The starting design is a 94-residue minibinder that rests its third and fourth helices against a hemerythrin from Geomonas. Every structure and outcome described here comes from a computational prediction rather than a measurement, and real binding may differ.

Target sequence: MSIVFDENLRLGHPGIDRQHQEMLEQINKLSEKLTEGADDIEVRDVLDFLYAYANKHFFEEEKLMQSCNYYGLYKQQKAHAQFKQETQDLQQMLRKKRSSLDLAHQVETSLFKYFIEHIDGLDREFADYLKMNNLQAFKITAPGAPLKP

Starting binder sequence: GRKKKIAEKLMKRLRDFFKSKGDVSSKKIEKVFEMMEKYLDKMVKQSGGKLSLQDFMQIVQFMYNMLDEHGLFNDSDTSPVSKLFNEAIAEARQ

Computed backbone of the complex, before any changes:
């Protein structure tokens, strides 16, 4: 399964949109590797990168929310914790040698679903807050280049 | 003060929205809004009757968290509710 990052997923904040695009690309890559039956090392490397990227993304997002007194910070933190937990659950499934089919199903039913619903819900709400309150100049730093050289 | 009136107007608009939806009992809605009203009164008293913008932002954060924690939100409510909050905040900033 893969999902294209298109205009429906753009929030209108370049930094956030770039990080969301990178995360989606990693989830797509994870799903592709699982479907192809890639070895456990390749799957682990993608999964560990996704976890690290998401943690940095959430940290920077939450700092931005704090700096602009965003009213929805706690709800965002709870959602971010859920994503991190689901990623850790996948890491544990891989360590316990669960089948690629089981992991692929989990990626589809949890990571993809959560990511899309989070963007269209909570992240859109925050982007609207920035726009409505003339705070779009607040910057978020990309965690780094995708799949660094 | 002005920010108190903005907060009261926001609270009324939120109350009306959730009552019109009919998804949650009137008893639960009134209980949650009573808690929000007490918090507003406390903040106004502590500020000597004049809420700063920081005070106002704390009040709206409390309101949002109370709605979330008590399960008043559902998926279809996020956009209408956030619009009410953002309009109140924009008004408070001038």
């Amino acid at each position: 399964m893969s999902i294209v990052f298109d205009e429906n997923l753009r929030l209108g904040h370049p930094g956030i949109d770039r990080q969301h695009q990178e995360m989606l690309e990693q989830i797509n890559k994870l799903s592709e590797k699982l479907t192809e039956g890639a070895d456990d090392i390749e799957v682990r490397d993608v999964l560990d990168f996704l976890y690290a990227y998401a943690n940095k993304h959430f940290f920077e997002e939450e700092k931005l929310m704090q700096s602009c007194n965003y009213y929805g910070l706690y709800k965002q933190q709870k959602a971010h914790a859920q994503f991190k937990q689901e990623t850790q659950d996948l890491q544990q499934m891989l360590r316990k040698k669960r089948s690629s089919l089981d992991l692929a199903h989990q990626v589809e039913t949890s990571l993809f679903k959560y990511f899309i619903e989070h963007i269209d819900g909570l992240d859109r709400e925050f982007a609207d807050y920035l726009k409505m309150n003339n705070l779009q100049a607040f910057k978020i730093t990309a965690p780094g280049a995708p799949l660094k050289p | 003060g002005r920010k108190k009136k903005i907060a009261e107007k926001l609270m009324k608009r939120l109350r009306d929205f959730f009552k019109s939806k009919g998804d949650v009992s009137s008893k639960k809605i009134e209980k949650v809004f009573e808690m929000m009203e007490k918090y507003l009164d406390k903040m106004v008293k502590q500020s000597g009757g004049k809420l700063s913008l920081q005070d106002f932002m704390q009040i709206v954060q409390f309101m949002y968290n109370m709605l979330d924690e008590h399960g008043l939100f559902n998926d279809s409510d996020t956009s209408p509710v956030s619009k009410l909050f953002n309009e109140a905040i924009a008004e408070a900033r001038q």

The target's Y71, in a loop, is surrounded by binder residues V60, Q61 and Y64 from helix 3 and F85, N86 and I89 from helix 4. Helix 3 also uses D68 to form salt bridges with target K75 and K78, while helix 4 lies along the target helix bearing E125, Y129, M132 and N133.

Trial 1 combines N65V and R93Y, giving a far poorer predicted binder than the start. On helix 3, valine packs against target Y74 as the asparagine did. On helix 4, tyrosine gives up the arginine's hydrogen bond to target N133 and only grazes N69 and Y129. That lost bond is a plausible cause, but the trial does not separate the substitutions. Neither is kept.

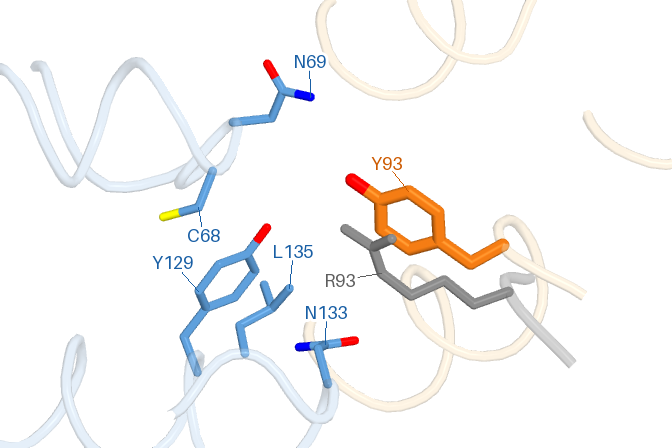
R93Y near target C68, N69, Y129, N133 and L135, with the old side chain gray, the new one orange and target residues blue. Dashes in these pictures mark polar contacts in a single prediction; the text counts only contacts that most of the models share.

Trial 2 makes S79R, which is expected to enhance affinity. The serine, on helix 4, has no consistent contact with the target. Arginine reaches far enough to form a salt bridge with target D128 and lie against R124, and the attraction apparently outweighs the cost of bringing two positive charges together. The backbone of binder S82 also gains a hydrogen bond to target Y71. This becomes the best design so far.

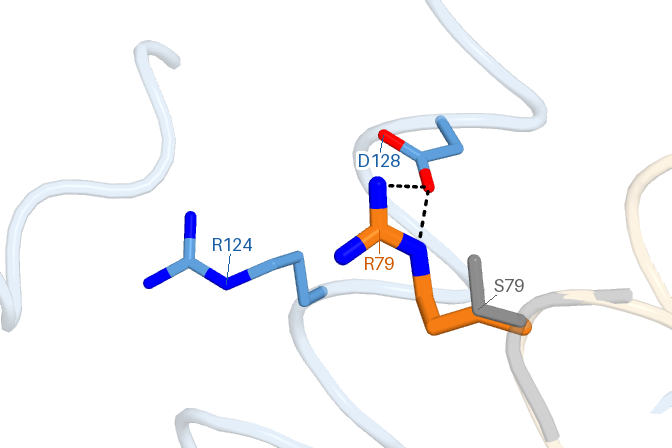
S79R beside target R124 and D128.

Trial 3, with E69L and T78K, is predicted to bind far worse. Leucine on helix 3 loses a faint contact with target Y74. On helix 4, the threonine rested against target E125, whereas lysine reaches G121 and the backbone of D120. Its neighbor, binder R79, no longer lies against target R124. The long, positive lysine may unsettle this part of the helix, though the leucine could contribute. Both are dropped.

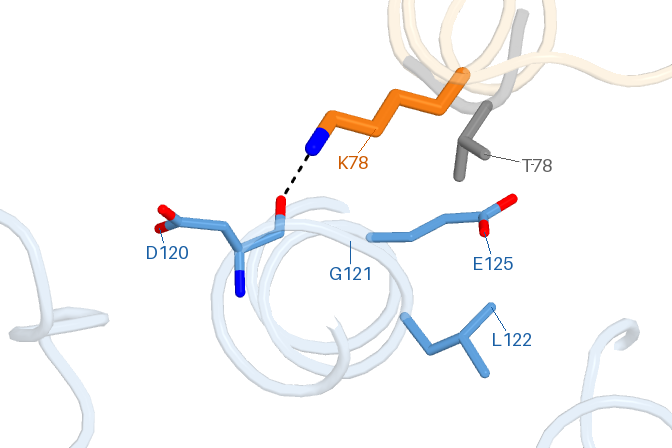
T78K with target D120, G121, L122 and E125.

Trial 4 introduces M57F, V60A and T78S, and outperforms the best design so far in silico. On helix 3, phenylalanine takes over the methionine's contact with target N69, while alanine draws back from Y71. On helix 4, serine hydrogen-bonds to target E125, where threonine only packed, and R93 gains a bond to the backbone of target C68. A hydroxyl suits a carboxylate partner, but no single substitution can take the credit. All three carry forward.

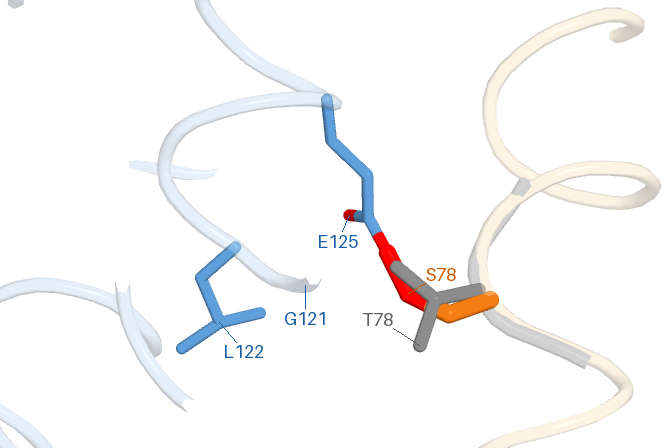
T78S with target G121, L122 and E125.

Trial 5 brings E69V, N86F and A90Q, which together are expected to reduce affinity sharply. Binder position 69 remains peripheral. On helix 4, phenylalanine keeps the asparagine's contact with target M132 but loses those with Y71 and Y129, including a hydrogen bond to Y71. Position 90 loses its backbone bond to target N133. This stretch seems to need polar contacts that extra bulk cannot replace.

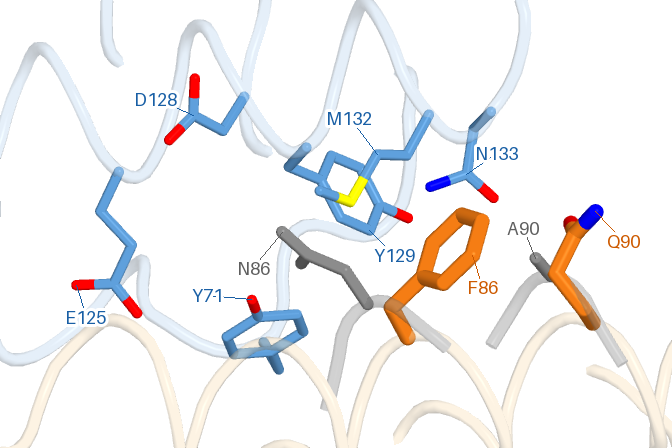
N86F and A90Q facing target Y71, Y129, M132 and N133.

Trial 6 pairs Q61E with I89V and leaves predicted binding about the same. Glutamate on helix 3 still lies against target Y71, and valine on helix 4 still meets target Y129. The added charge and shorter side chain appear tolerated, but a tie does not displace the best design so far.

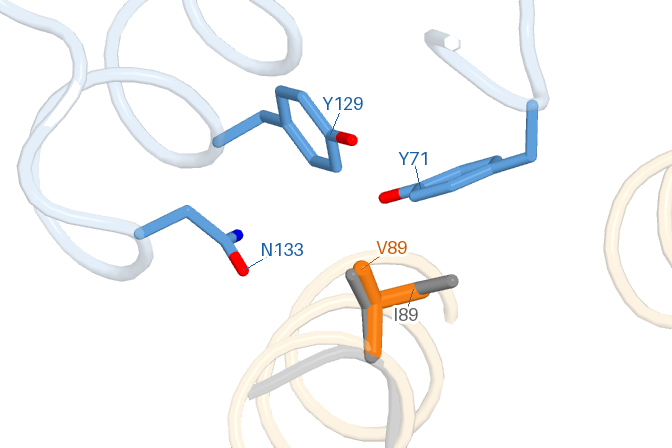
I89V near target Y71, Y129 and N133.

In trial 7, F57L, Y64M and F85P produce a much poorer predicted binder. Beforehand, binder F57 touches target N69, binder Y64 and F85 both meet target Y71, and Y64 hydrogen-bonds to target E125. The variant cannot be placed reliably on the target, so its contacts are unknown. Proline may disrupt helix 4, and removing three aromatic rings at once could compound the damage.

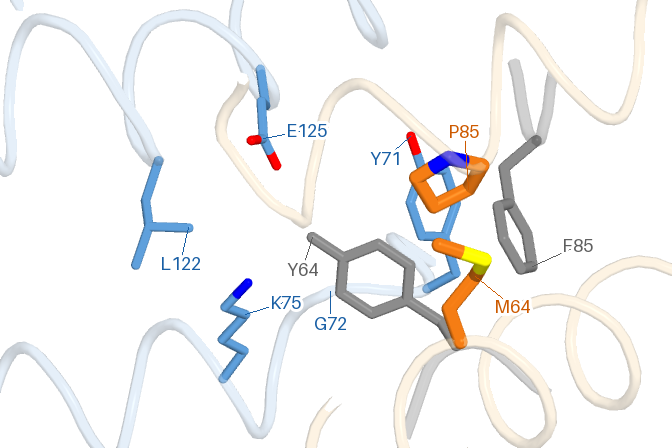
Y64M and F85P, laid onto the earlier design's pose, with target Y71, G72, K75, L122 and E125.

Trial 8 tries F57A, S82T and F85Y, and underperforms badly in silico. Alanine still touches target N69, and tyrosine still meets Y71. Threonine packs against target Y71 and E125, but the backbone bond from position 82 to Y71 disappears, as does binder R93's bond to target C68. Crowding around Y71 is one possible explanation, and losing the ring at binder position 57 is another.

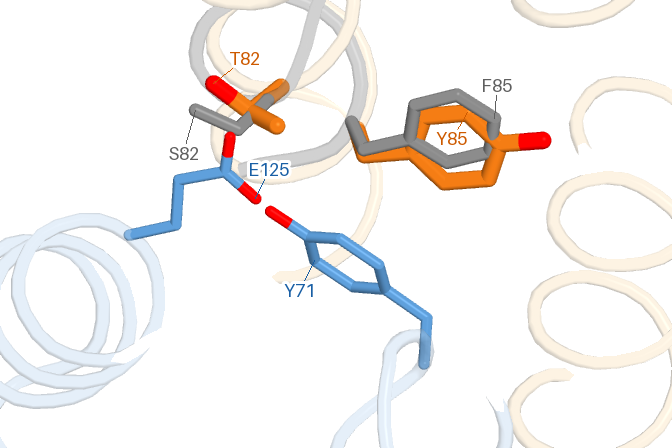
S82T and F85Y beside target Y71 and E125.

Trial 9 makes F73V in a binder loop, with essentially no change in expected affinity. The phenylalanine only brushes target K75. With valine, the backbone hydrogen-bonds to that lysine, while binder D68 loses its salt bridge to it. The gain and loss may cancel, and F73 stays.

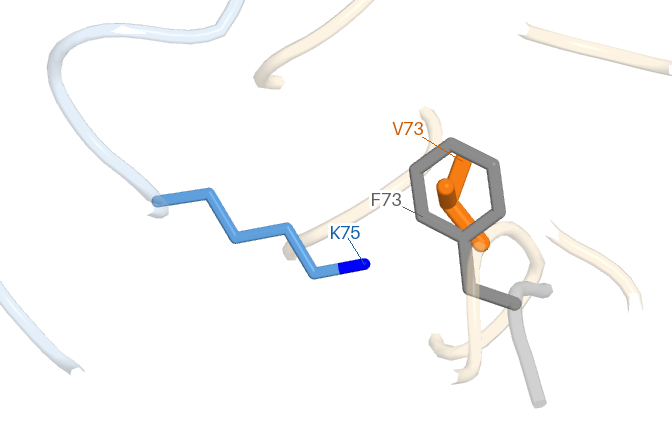
F73V next to target K75.

Trial 10 combines F73W and F85L and is predicted to bind about equally well. Tryptophan remains at the fringe of target K75. Leucine preserves the packing against target Y71, which binder I89 now joins, suggesting that position 85 need not be aromatic. Neither substitution is adopted.

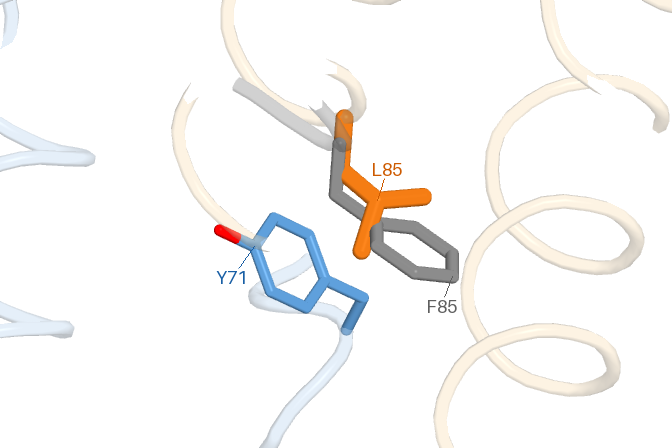
F85L next to target Y71.

Trial 11, with D68S and I89H, performs on a par with the best design so far in silico. Serine gives up the salt bridges to target K75 and K78, while histidine keeps the contact with target Y129 and adds Y71. Either those bridges contribute little, as is common at solvent-exposed sites, or the new packing compensates. The pair is not kept.

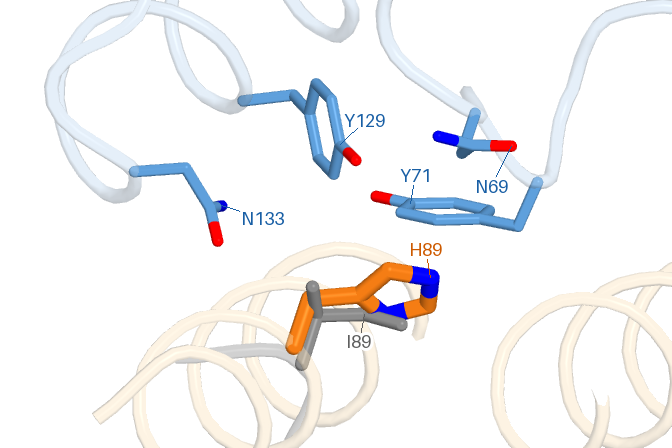
I89H among target N69, Y71, Y129 and N133.

Trial 12 makes F57S, Q61L and S82Y, and the variant is predicted to bind much worse. The edited positions keep their partners, with leucine adding packing against target Y74 and tyrosine against Y71, so these contacts do not explain the drop. Elsewhere, binder S78 and R93 lose their hydrogen bonds to target E125 and C68, respectively. A bulky residue at 82 might be shifting helix 4.

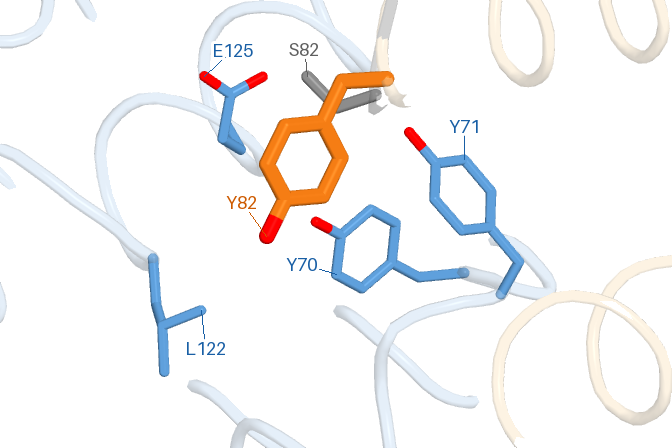
S82Y with target Y70, Y71, L122 and E125.

Trial 13 introduces N86T and I89T, yielding a better predicted binder. On helix 4, T86 retains the hydrogen bond to target Y71 and the packing against Y129 and M132, and its backbone now bonds to N133. T89 touches target Y129 as isoleucine did and also bonds to N133. Threonine offers both a methyl and a hydroxyl, which plausibly suits this partly hydrophobic, partly polar surface. Although binder Y64 loses its bond to target E125, the variant becomes the best design so far.

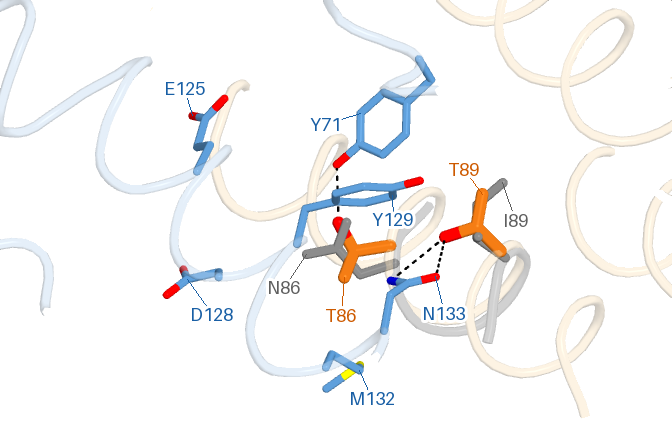
N86T and I89T facing target Y71, Y129, M132 and N133.

Trial 14 makes R93Y alone, and it is expected to reduce affinity. In this background the arginine hydrogen-bonds to target Y129, N133 and the backbone of C68, and packs against N133 and L135. Tyrosine keeps only the packing against N133. A rigid ring with one hydroxyl probably cannot stand in for a flexible side chain with several hydrogen-bond donors, a reading that also fits trial 1.

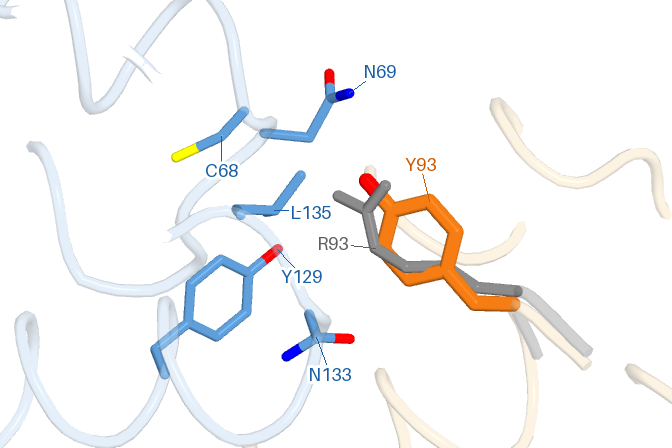
R93Y among target C68, N69, Y129, N133 and L135.

Trial 15, F85G, underperforms in silico. Without a side chain, this position hardly reaches target Y71, and binder Y64 also loses its packing against target G72 and K75. Since leucine is tolerated here, the likely problem is missing hydrophobic bulk, perhaps along with glycine's tendency to loosen a helix.

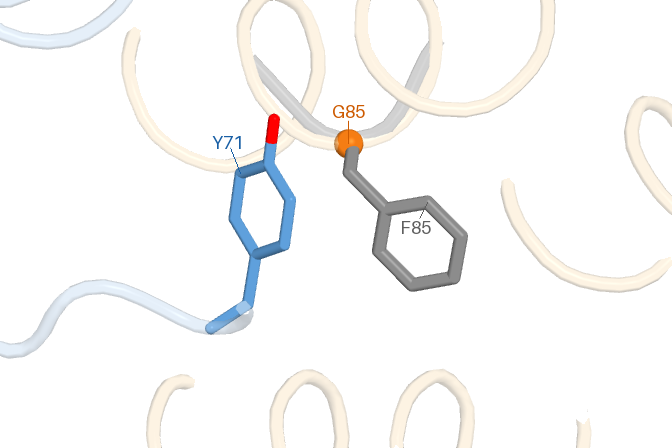
F85G beside target Y71.

Trial 16 combines Q61M, F73D and S82H and gives a poorer predicted binder. Methionine maintains the contact with target Y71. Aspartate, despite its complementary charge, only skims target K75, against which phenylalanine packs in the best design so far. Histidine keeps the serine's bonds to target Y71 and adds one to the backbone of E125. However, binder R79 loses contacts with target R124 and E125, and binder D68 loses its bridge to target K75. These losses may outweigh the new bond.

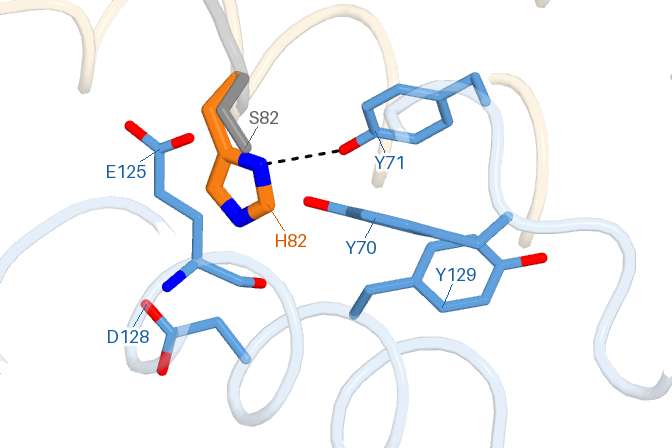
S82H with target Y70, Y71, E125, D128 and Y129.

Trial 17 makes S26A, Q61A and F73Y, with predicted binding roughly unchanged. Position 26, on helix 2, has no lasting target contact either way. Alanine at 61 still touches target Y71, and tyrosine swaps packing against target K75 for a hydrogen bond. None of the three is carried forward.

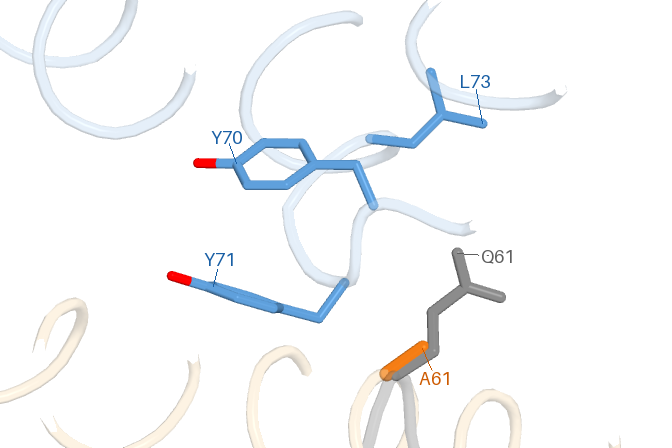
Q61A near target Y70, Y71 and L73.

The best design overall is the one from trial 13, carrying M57F, V60A, T78S, S79R, N86T and I89T. It is predicted to bind far better than the start, and its interface is modelled with confidence.

Final binder sequence: GRKKKIAEKLMKRLRDFFKSKGDVSSKKIEKVFEMMEKYLDKMVKQSGGKLSLQDFFQIAQFMYNMLDEHGLFNDSDSRPVSKLFTEATAEARQ

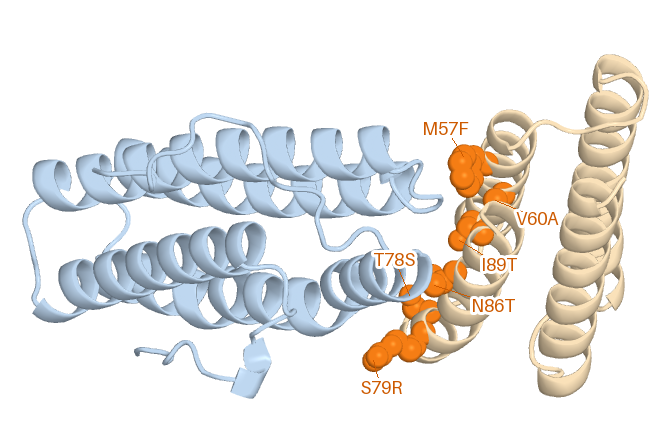
The whole final complex, with the target pale blue, the binder pale orange and side chains that differ from the start as orange spheres.

The predictions favor a binder that encloses target Y71 with both packing and hydrogen bonds. Binder Y64 and a hydrophobic residue at 85, phenylalanine or leucine, supply packing, while the small, polar S82 and T86 supply the bonds. Along helix 4, the favored design places serine at 78 for target E125, arginine at 79 for target D128, threonines at 86 and 89 for target Y129 and N133, and arginine at 93 to link target C68, Y129 and N133. Single substitutions support R79, F85 and R93, whereas the other choices, including F57 against target N69, rest on combined changes. Binder positions 61 and 73 accept varied side chains, and the salt bridges of D68 may be dispensable.

The predictions argue most directly against tyrosine at 93 and glycine at 85. With less certainty, because other substitutions accompany them, they also disfavor proline or tyrosine at 85, larger residues at 82, lysine at 78, phenylalanine at 86 and small residues at 57.